Minibinder mutations against a Streptomyces DUF7674 domain-containing protein

Target sequence: MSTPTWWSELLGASQVLAESDREEVREWRNKPDGEDLVVPTERDEDDVPPLTARLGLLAGAFCKNVPAMPSEERRRVLGVLERIMATESHEDRTAVGTGFLEPLLMAWDEGFDLRLIWGELGRESRSFCLALNEFWGVESPDWMRGE

Starting binder, 81 residues: PMSRREKKRLELLDSPEMRPFLELLQQEVNKQSKESGKKYDIEEIKEVILRNYPSILFEPDDPDSIKEHARTVEYLLRKRR

Predicted starting complex, target first:
């Protein structure tokens, strides 16, 4: 599973997220004690977490940093996600939806103020979130359904 | 208290269809883990799936990928502090 071409575009939207991802990849490559170092833990570009796990970790970092993040940076990140949701393959859209947007909704359940950024999500991203709520049988509040 | 969304997500994870997958995943996670010196329980595994790796809830499992899922889940378990 190679890194998609839009990954650098996403990280380029936010230095905080780019730094977070570099740290995650570094930690991913550090094996627990007792693993055989000769086995395929080679240090190459393909030794990264699966795409949807990287997206979930990035969603966590995003939610953690939103309160201090400049609004322009926040909008850039969400704008890149919307471009992916609107223009990339079905596989890429699904990865963002289930890998980033689903964790975003879970963070909302746990106290993240999703209202803060809801108006900055694009139409395709919001539509996917509404579909996720429907999938789980969760009623979407009026502010999610409004125009 | 657990939200309605969390309850619904956990109901999927506790379904008869998911149970054999979670048990195999737990076995493989604990086989790969040497850092803790102890075994992770299924509840800890369910938590990291829901928070950081929910995509596997939406895809049918490929039995050949259980080791890769276990590496990912074990990594997430080490980080969840």
């Amino acid at each position: 599973m190679s890194t998609p071409t839009w990954w650098s575009e996403l990280l380029g939207a936010s230095q905080v997220l780019a730094e977070s991802d570099r740290e995650e990849v570094r930690e991913w490559r550090n094996k627990p004690d007792g693993e055989d170092l000769v086995v395929p833990t080679e240090r190459d570009e393909d030794d990264v977490p699966p795409l949807t796990a990287r997206l979930g970790l990035l969603a966590g970092a995003f939610c953690k940093n939103v309160p201090a993040m400049p609004s322009e940076e926040r909008r850039r990140v969400l704008g890149v996600l919307e471009r992916i949701m609107a223009t990339e393959s079905h596989e890429d859209r699904t990865a963002v939806g289930t890998g980033f947007l689903e964790p975003l909704l879970m963070a909302w359940d746990e106290g993240f103020d999703l209202r803060l950024i809801w108006g900055e999500l694009g139409r395709e991203s919001r539509s996917f979130c509404l579909a996720l709520n429907e999938f789980w049988g969760v009623e979407s509040p009026d502010w999610m359904r409004g125009e | 208290p657990m939200s309605r969304r969390e309850k619904k997500r956990l109901e999927l994870l506790d379904s008869p269809e998911m149970r054999p997958f979670l048990e195999l995943l737990q076995q493989e996670v604990n086989k790969q883990s040497k850092e803790s010196g102890k075994k992770y329980d299924i509840e800890e595994i369910k938590e990291v799936i829901l928070r950081n790796y929910p995509s596997i809830l939406f895809e049918p499992d490929d039995p050949d990928s259980i080791k890769e899922h276990a590496r990912t889940v074990e990594y997430l378990l080490r980080k969840r502090r």

The mostly helical target site includes a hydrophobic patch around Phe135 and Trp136, the acidic Glu102, Asp109 and Glu110, and a surface formed by Glu24, Trp28, Asp47 and Pro50. The binder meets it mainly through helices 1, 4 and 5. All structures and effects here come from computed models of the interface, not from measurement. Each trial mutates the best binder so far, called the reference, and is compared with it.

1. Lys8Arg, Tyr53Phe and Ser65Tyr come together. Lys8 rests on target Trp136, loop residue Tyr53 meets target Ala53, and Ser65 has no stable contact. Predicted binding is improved, and all three enter the reference. Arg8 and Phe53 keep the same partners, Tyr65 reaches target Met1, and binder Pro54 gains target Met106. The added nonpolar contact may help, but no single mutation can be credited.

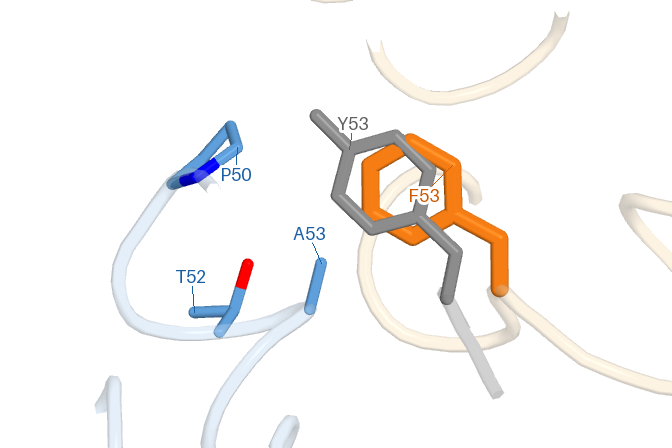
Tyr53Phe, with the old side chain gray, the new one orange, and target Pro50, Thr52 and Ala53 blue. These views use one predicted model apiece and draw its polar contacts as dashes; the text goes by what most predictions agree on, which may be fewer bonds.

2. Thr72Asn alters a helix 5 residue lying against target Pro50. Predicted affinity decreases. Asn72 adds hydrogen bonds to the backbone of target Thr52 and Ala53, but the binder shifts and its Pro54 leaves target Pro103. The rearrangement probably costs more than the new bonds return.

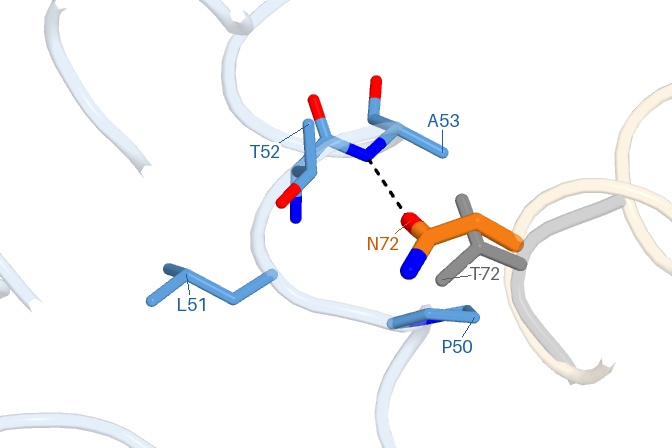
Thr72Asn near target Pro50, Thr52 and Ala53, with the old binder overlaid on the new pose.

3. Ser55Ala, in helix 4, replaces a serine that hydrogen-bonds to target Thr52 and touches target Thr98. The mutation is predicted to boost binding and is carried forward. Ala55 fits against both threonines without the bond, and binder Lys79 gains target Leu57. A small nonpolar group may suit this spot because it avoids the cost of stripping water from a hydroxyl.

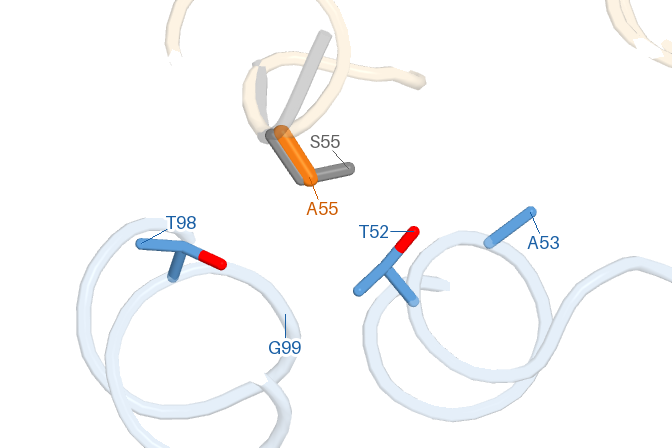
Ser55Ala beside target Thr52, Ala53, Thr98 and Gly99.

4. Glu6Gln and Asn52Thr change residues without stable contacts, while Arg71Glu replaces a helix 5 arginine that lies on target Trp28, hydrogen-bonds to its backbone and forms a salt bridge with target Asp47. The variant scores below the reference. Glu71 still touches the tryptophan but makes neither polar link, a plausible cause that this combination cannot isolate.

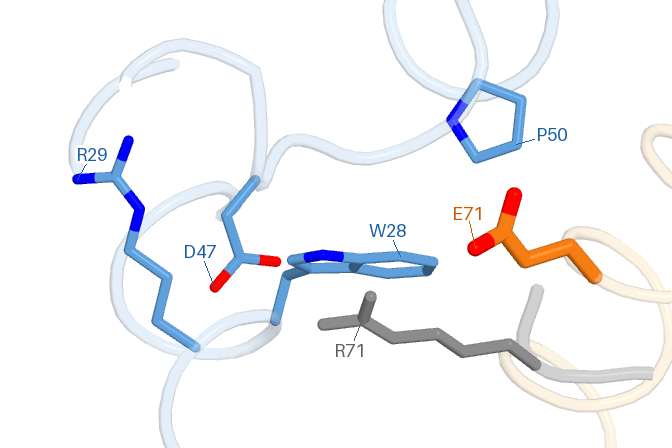
Arg71Glu with target Trp28, Arg29, Asp47 and Pro50.

5. Arg4Tyr, Arg5Val and Arg78Met are combined. In helix 1, Arg4 touches target Val138, and Arg5 spans target Leu105, Trp136 and Val138 while pairing with Asp109 and hydrogen-bonding to Asn133. Arg78 grazes target Lys31. Predicted affinity decreases sharply. The binder moves, and Val5 retains only packing against target Asp109 and Val138. Losing the reach and charge of Arg5 likely contributes.

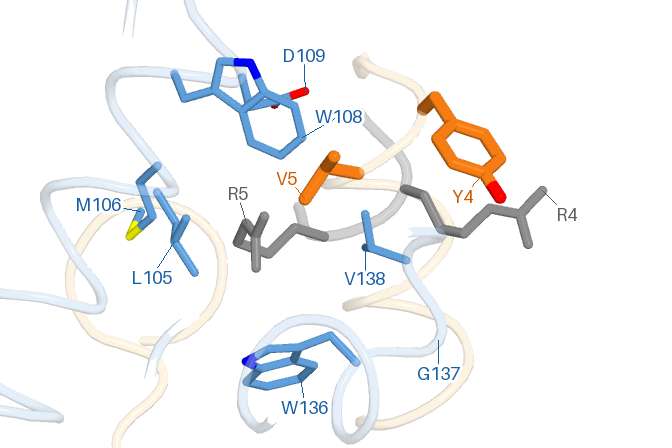
Arg5Val and Arg4Tyr among target Leu105, Asp109, Trp136 and Val138.

6. Arg51Asn, Phe53Met and Arg81Phe alter, respectively, a helix 3 salt bridge partner of target Glu110, the ring on target Ala53, and a terminus without stable contacts. Predicted binding is greatly reduced. The binder repositions, Asn51 only brushes target Met106, and Met53 finds no lasting partner. Either lost interaction could matter.

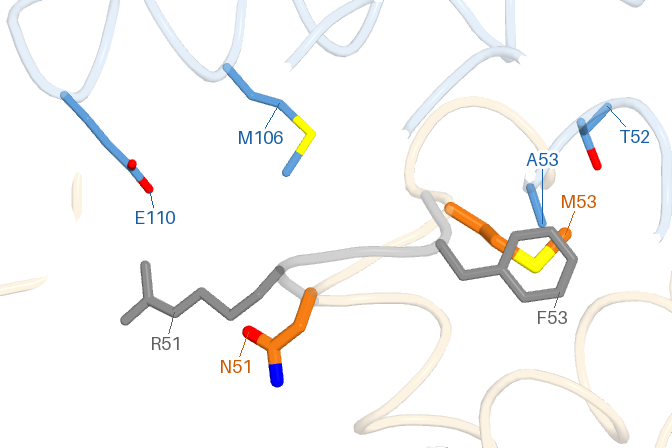
Arg51Asn and Phe53Met with target Thr52, Ala53, Met106 and Glu110.

7. Pro54Arg changes the helix 4 proline nestled against target Glu102, Pro103 and Met106. This design scores far below the reference. Arg54 forms a salt bridge with target Glu102, but binder Ala55 and Phe58 both lose target Thr98. The long side chain seems to disrupt packing that the compact proline allows.

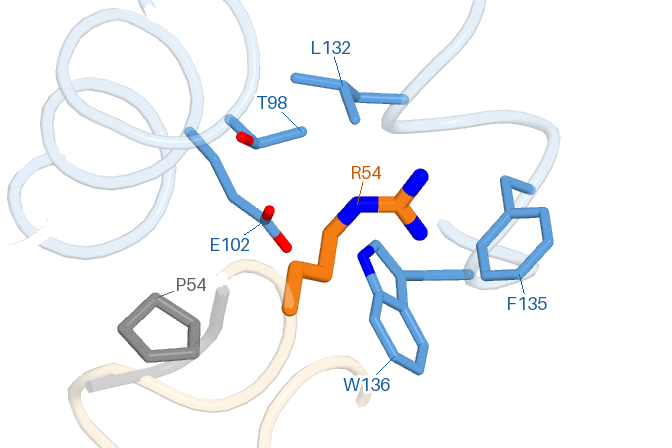
Pro54Arg near target Thr98, Glu102 and Trp136, with the old binder overlaid.

8. Arg71Tyr puts an aromatic ring in place of the arginine linking target Trp28 and Asp47. It is predicted to diminish binding strongly. In a shifted complex, Tyr71 contacts target Trp28 and Pro50 and hydrogen-bonds to the backbone of target Val48. These contacts apparently cannot replace the arginine's polar links.

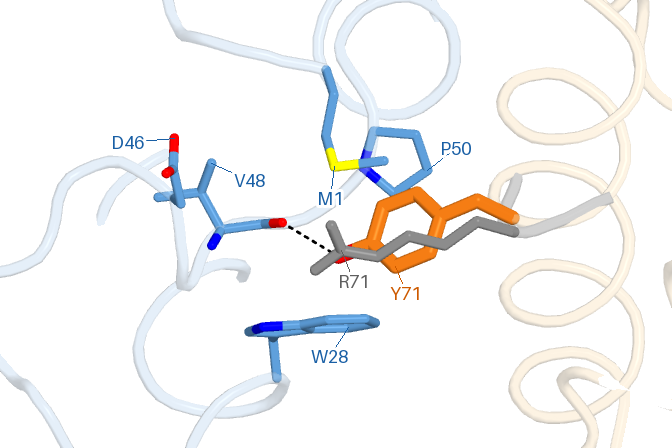
Arg71Tyr near target Trp28, Val48 and Pro50, with the old binder overlaid.

9. Arg71Asn exchanges the same arginine for a short, neutral amide. A large decrease in predicted affinity follows. Asn71 touches target Trp28 without the backbone bond or the salt bridge, suggesting that polarity without length and charge is insufficient.

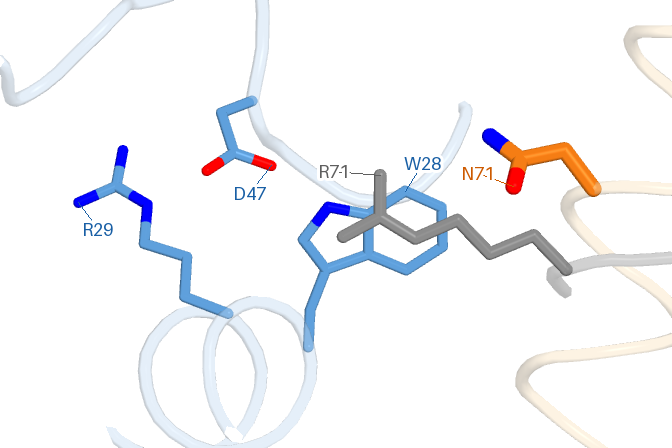
Arg71Asn beside target Trp28, Arg29 and Asp47.

10. Glu35Asp shortens a helix 2 side chain that has no consistent target contact. Predicted binding is reduced. Asp35 has no partner either, and although binder Lys79 loses target Leu57, the contacts offer no clear explanation.

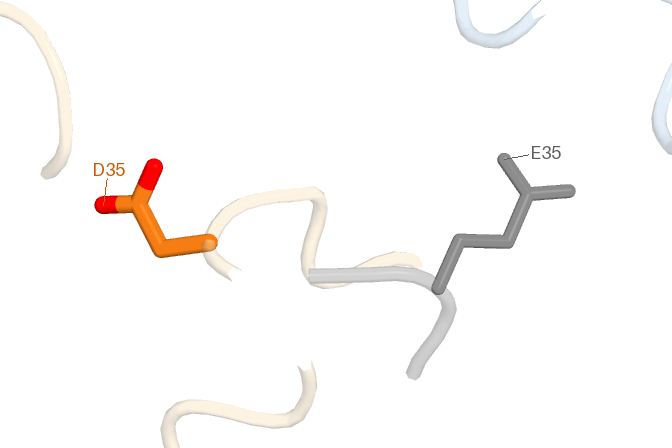
Glu35Asp with the old binder overlaid and no target residue near enough to draw.

11. Arg71Val places a small, branched hydrophobe where arginine engages target Trp28 and Asp47. Predicted affinity decreases steeply. Val71 only skims target Trp28 and Pro50, and binder Glu68 and Thr72 also lose contacts there. Valine is probably too short, and it cannot pair with the aspartate.

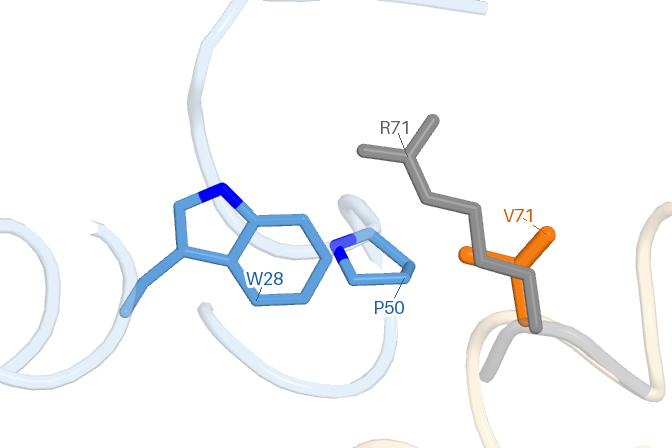
Arg71Val near target Trp28 and Pro50, with the old binder overlaid.

12. Arg5His alone replaces the arginine that bonds to target Asp109 and Asn133. The result scores well below the reference. His5 hydrogen-bonds to both and touches target Trp108, but lacks the salt bridge and the contacts with target Leu105 and Trp136. As with valine, the missing length and charge are the likely problem.

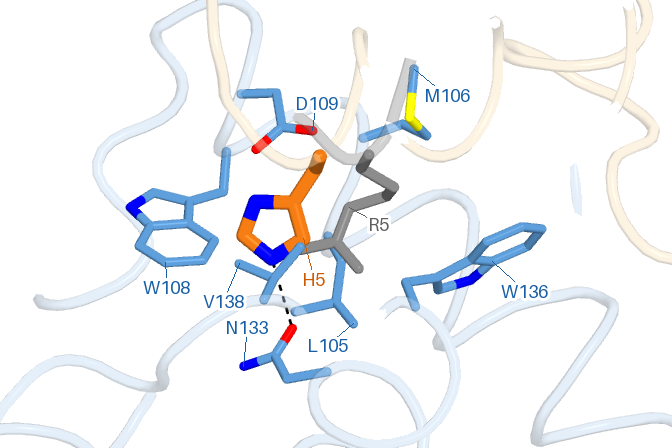
Arg5His among target Leu105, Trp108, Asp109, Asn133 and Trp136.

13. Glu68Tyr enlarges a helix 5 residue that sits against target Pro50. Predicted binding is much reduced. Tyr68 keeps that contact and adds target Trp28 and a hydrogen bond to the backbone of target Val48. No contact is lost elsewhere, so the contacts do not explain the drop.

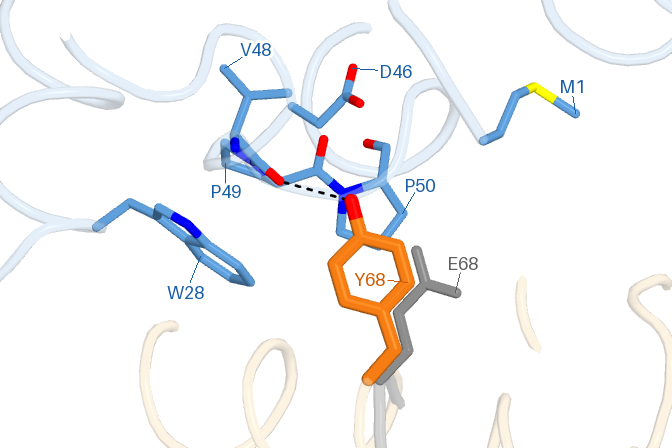
Glu68Tyr with target Trp28, Val48 and Pro50.

14. Arg71Ser substitutes a small hydroxyl side chain for the partner of target Trp28 and Asp47. The change is predicted to diminish binding severely. Ser71 touches only target Pro50, and the binder shifts, its distant Ser3 leaving target Asp109. Arg71 may therefore help set the overall orientation.

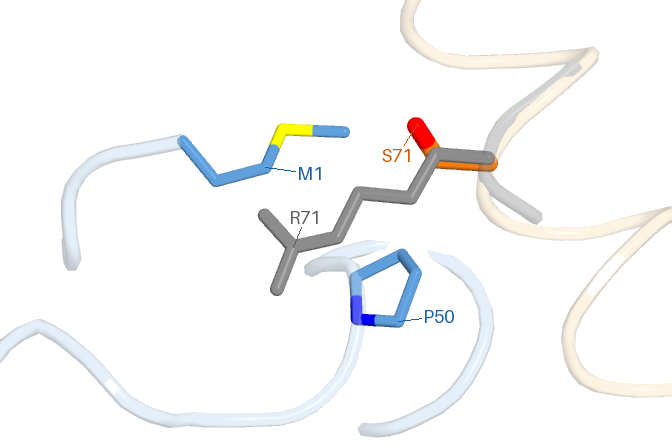
Arg71Ser near target Met1 and Pro50, with the old binder overlaid.

15. Leu57Arg, Glu59Tyr and Arg71Ile are tried together. Leu57 lightly touches target Trp136, Glu59 hydrogen-bonds to target Thr52, and Arg71 holds target Trp28 and Asp47. Predicted affinity decreases greatly. With the binder displaced, Arg57 grazes target Thr94 and Thr98, Tyr59 has no stable partner, and Ile71 meets only target Pro50. Losing Arg71 could suffice, though the other mutations may contribute.

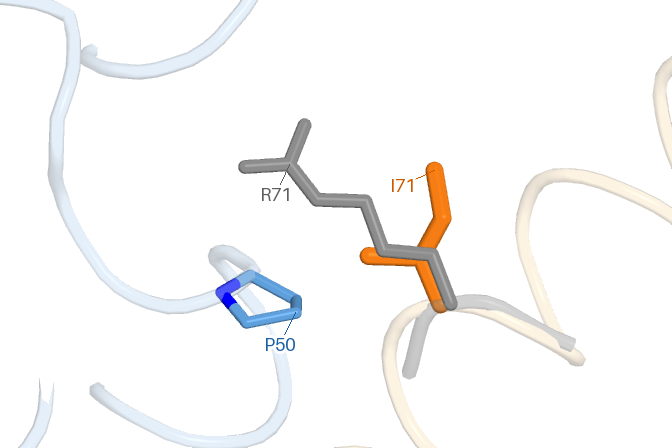
Arg71Ile near target Pro50, with the old binder overlaid.

16. Arg9Ile, Leu50His and Arg51Ser affect helices 1 and 3. Arg9 lies across target Met106 and Trp136, Leu50 brushes that methionine, and Arg51 pairs with target Glu110. The combination scores far below the reference. The binder moves, Ile9 keeps only the tryptophan, His50 still brushes the methionine, and Ser51 makes no salt bridge. Removing positive charge near the target's acidic residues may be responsible, but the individual effects are unresolved.

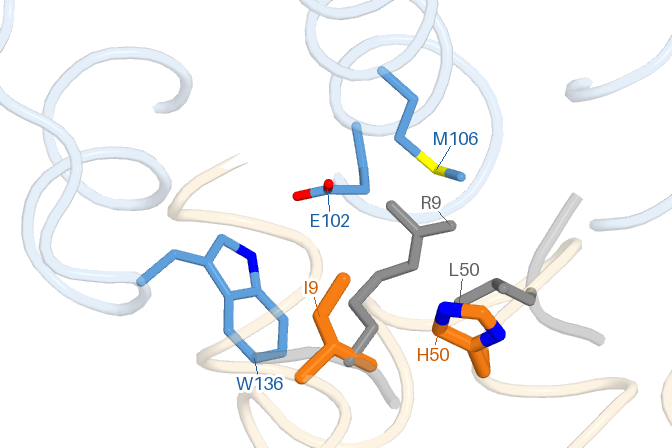
Arg9Ile and Leu50His with target Glu102, Met106 and Trp136.

The best design is that of trial 3, carrying Lys8Arg, Tyr53Phe, Ser55Ala and Ser65Tyr. Its predicted binding is greatly improved over the start, and its interface is modelled with confidence.

Final binder: PMSRREKRRLELLDSPEMRPFLELLQQEVNKQSKESGKKYDIEEIKEVILRNFPAILFEPDDPDYIKEHARTVEYLLRKRR

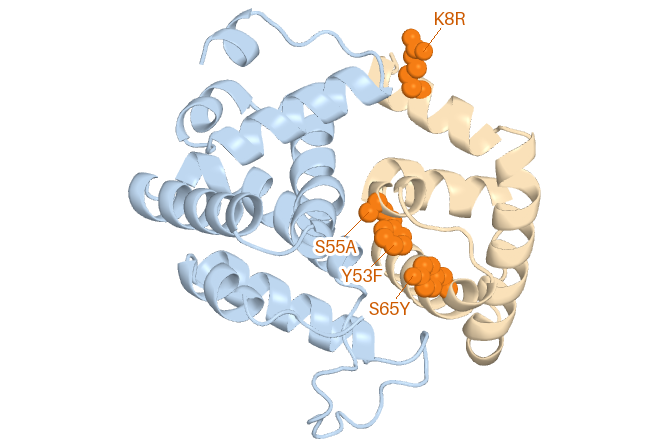
The final complex, with the target pale blue, the binder pale orange, and side chains that differ from the start as orange spheres.

Against this target, the predictions favor long, positive side chains that combine packing, a hydrogen bond and a salt bridge. Single mutations support binder Arg5, at target Asp109 and Asn133, and binder Arg71, at target Trp28 and Asp47. Support for binder Arg9, Arg51 and Phe53 comes only from combined mutations. In helix 4, the predictions prefer compact, nonpolar residues: Pro54 against target Pro103 and Met106, and Ala55 against target Thr52 and Thr98. The rings of binder Phe58, on the target's Trp136 patch, and Tyr75, by target Trp28, also carry the modelled interface, though neither is varied.

The predictions disfavor replacing binder Arg5 or Arg71, and placing a long charged residue at binder position 54, tyrosine at 68 or asparagine at 72. A new hydrogen bond or salt bridge does not by itself raise predicted affinity here.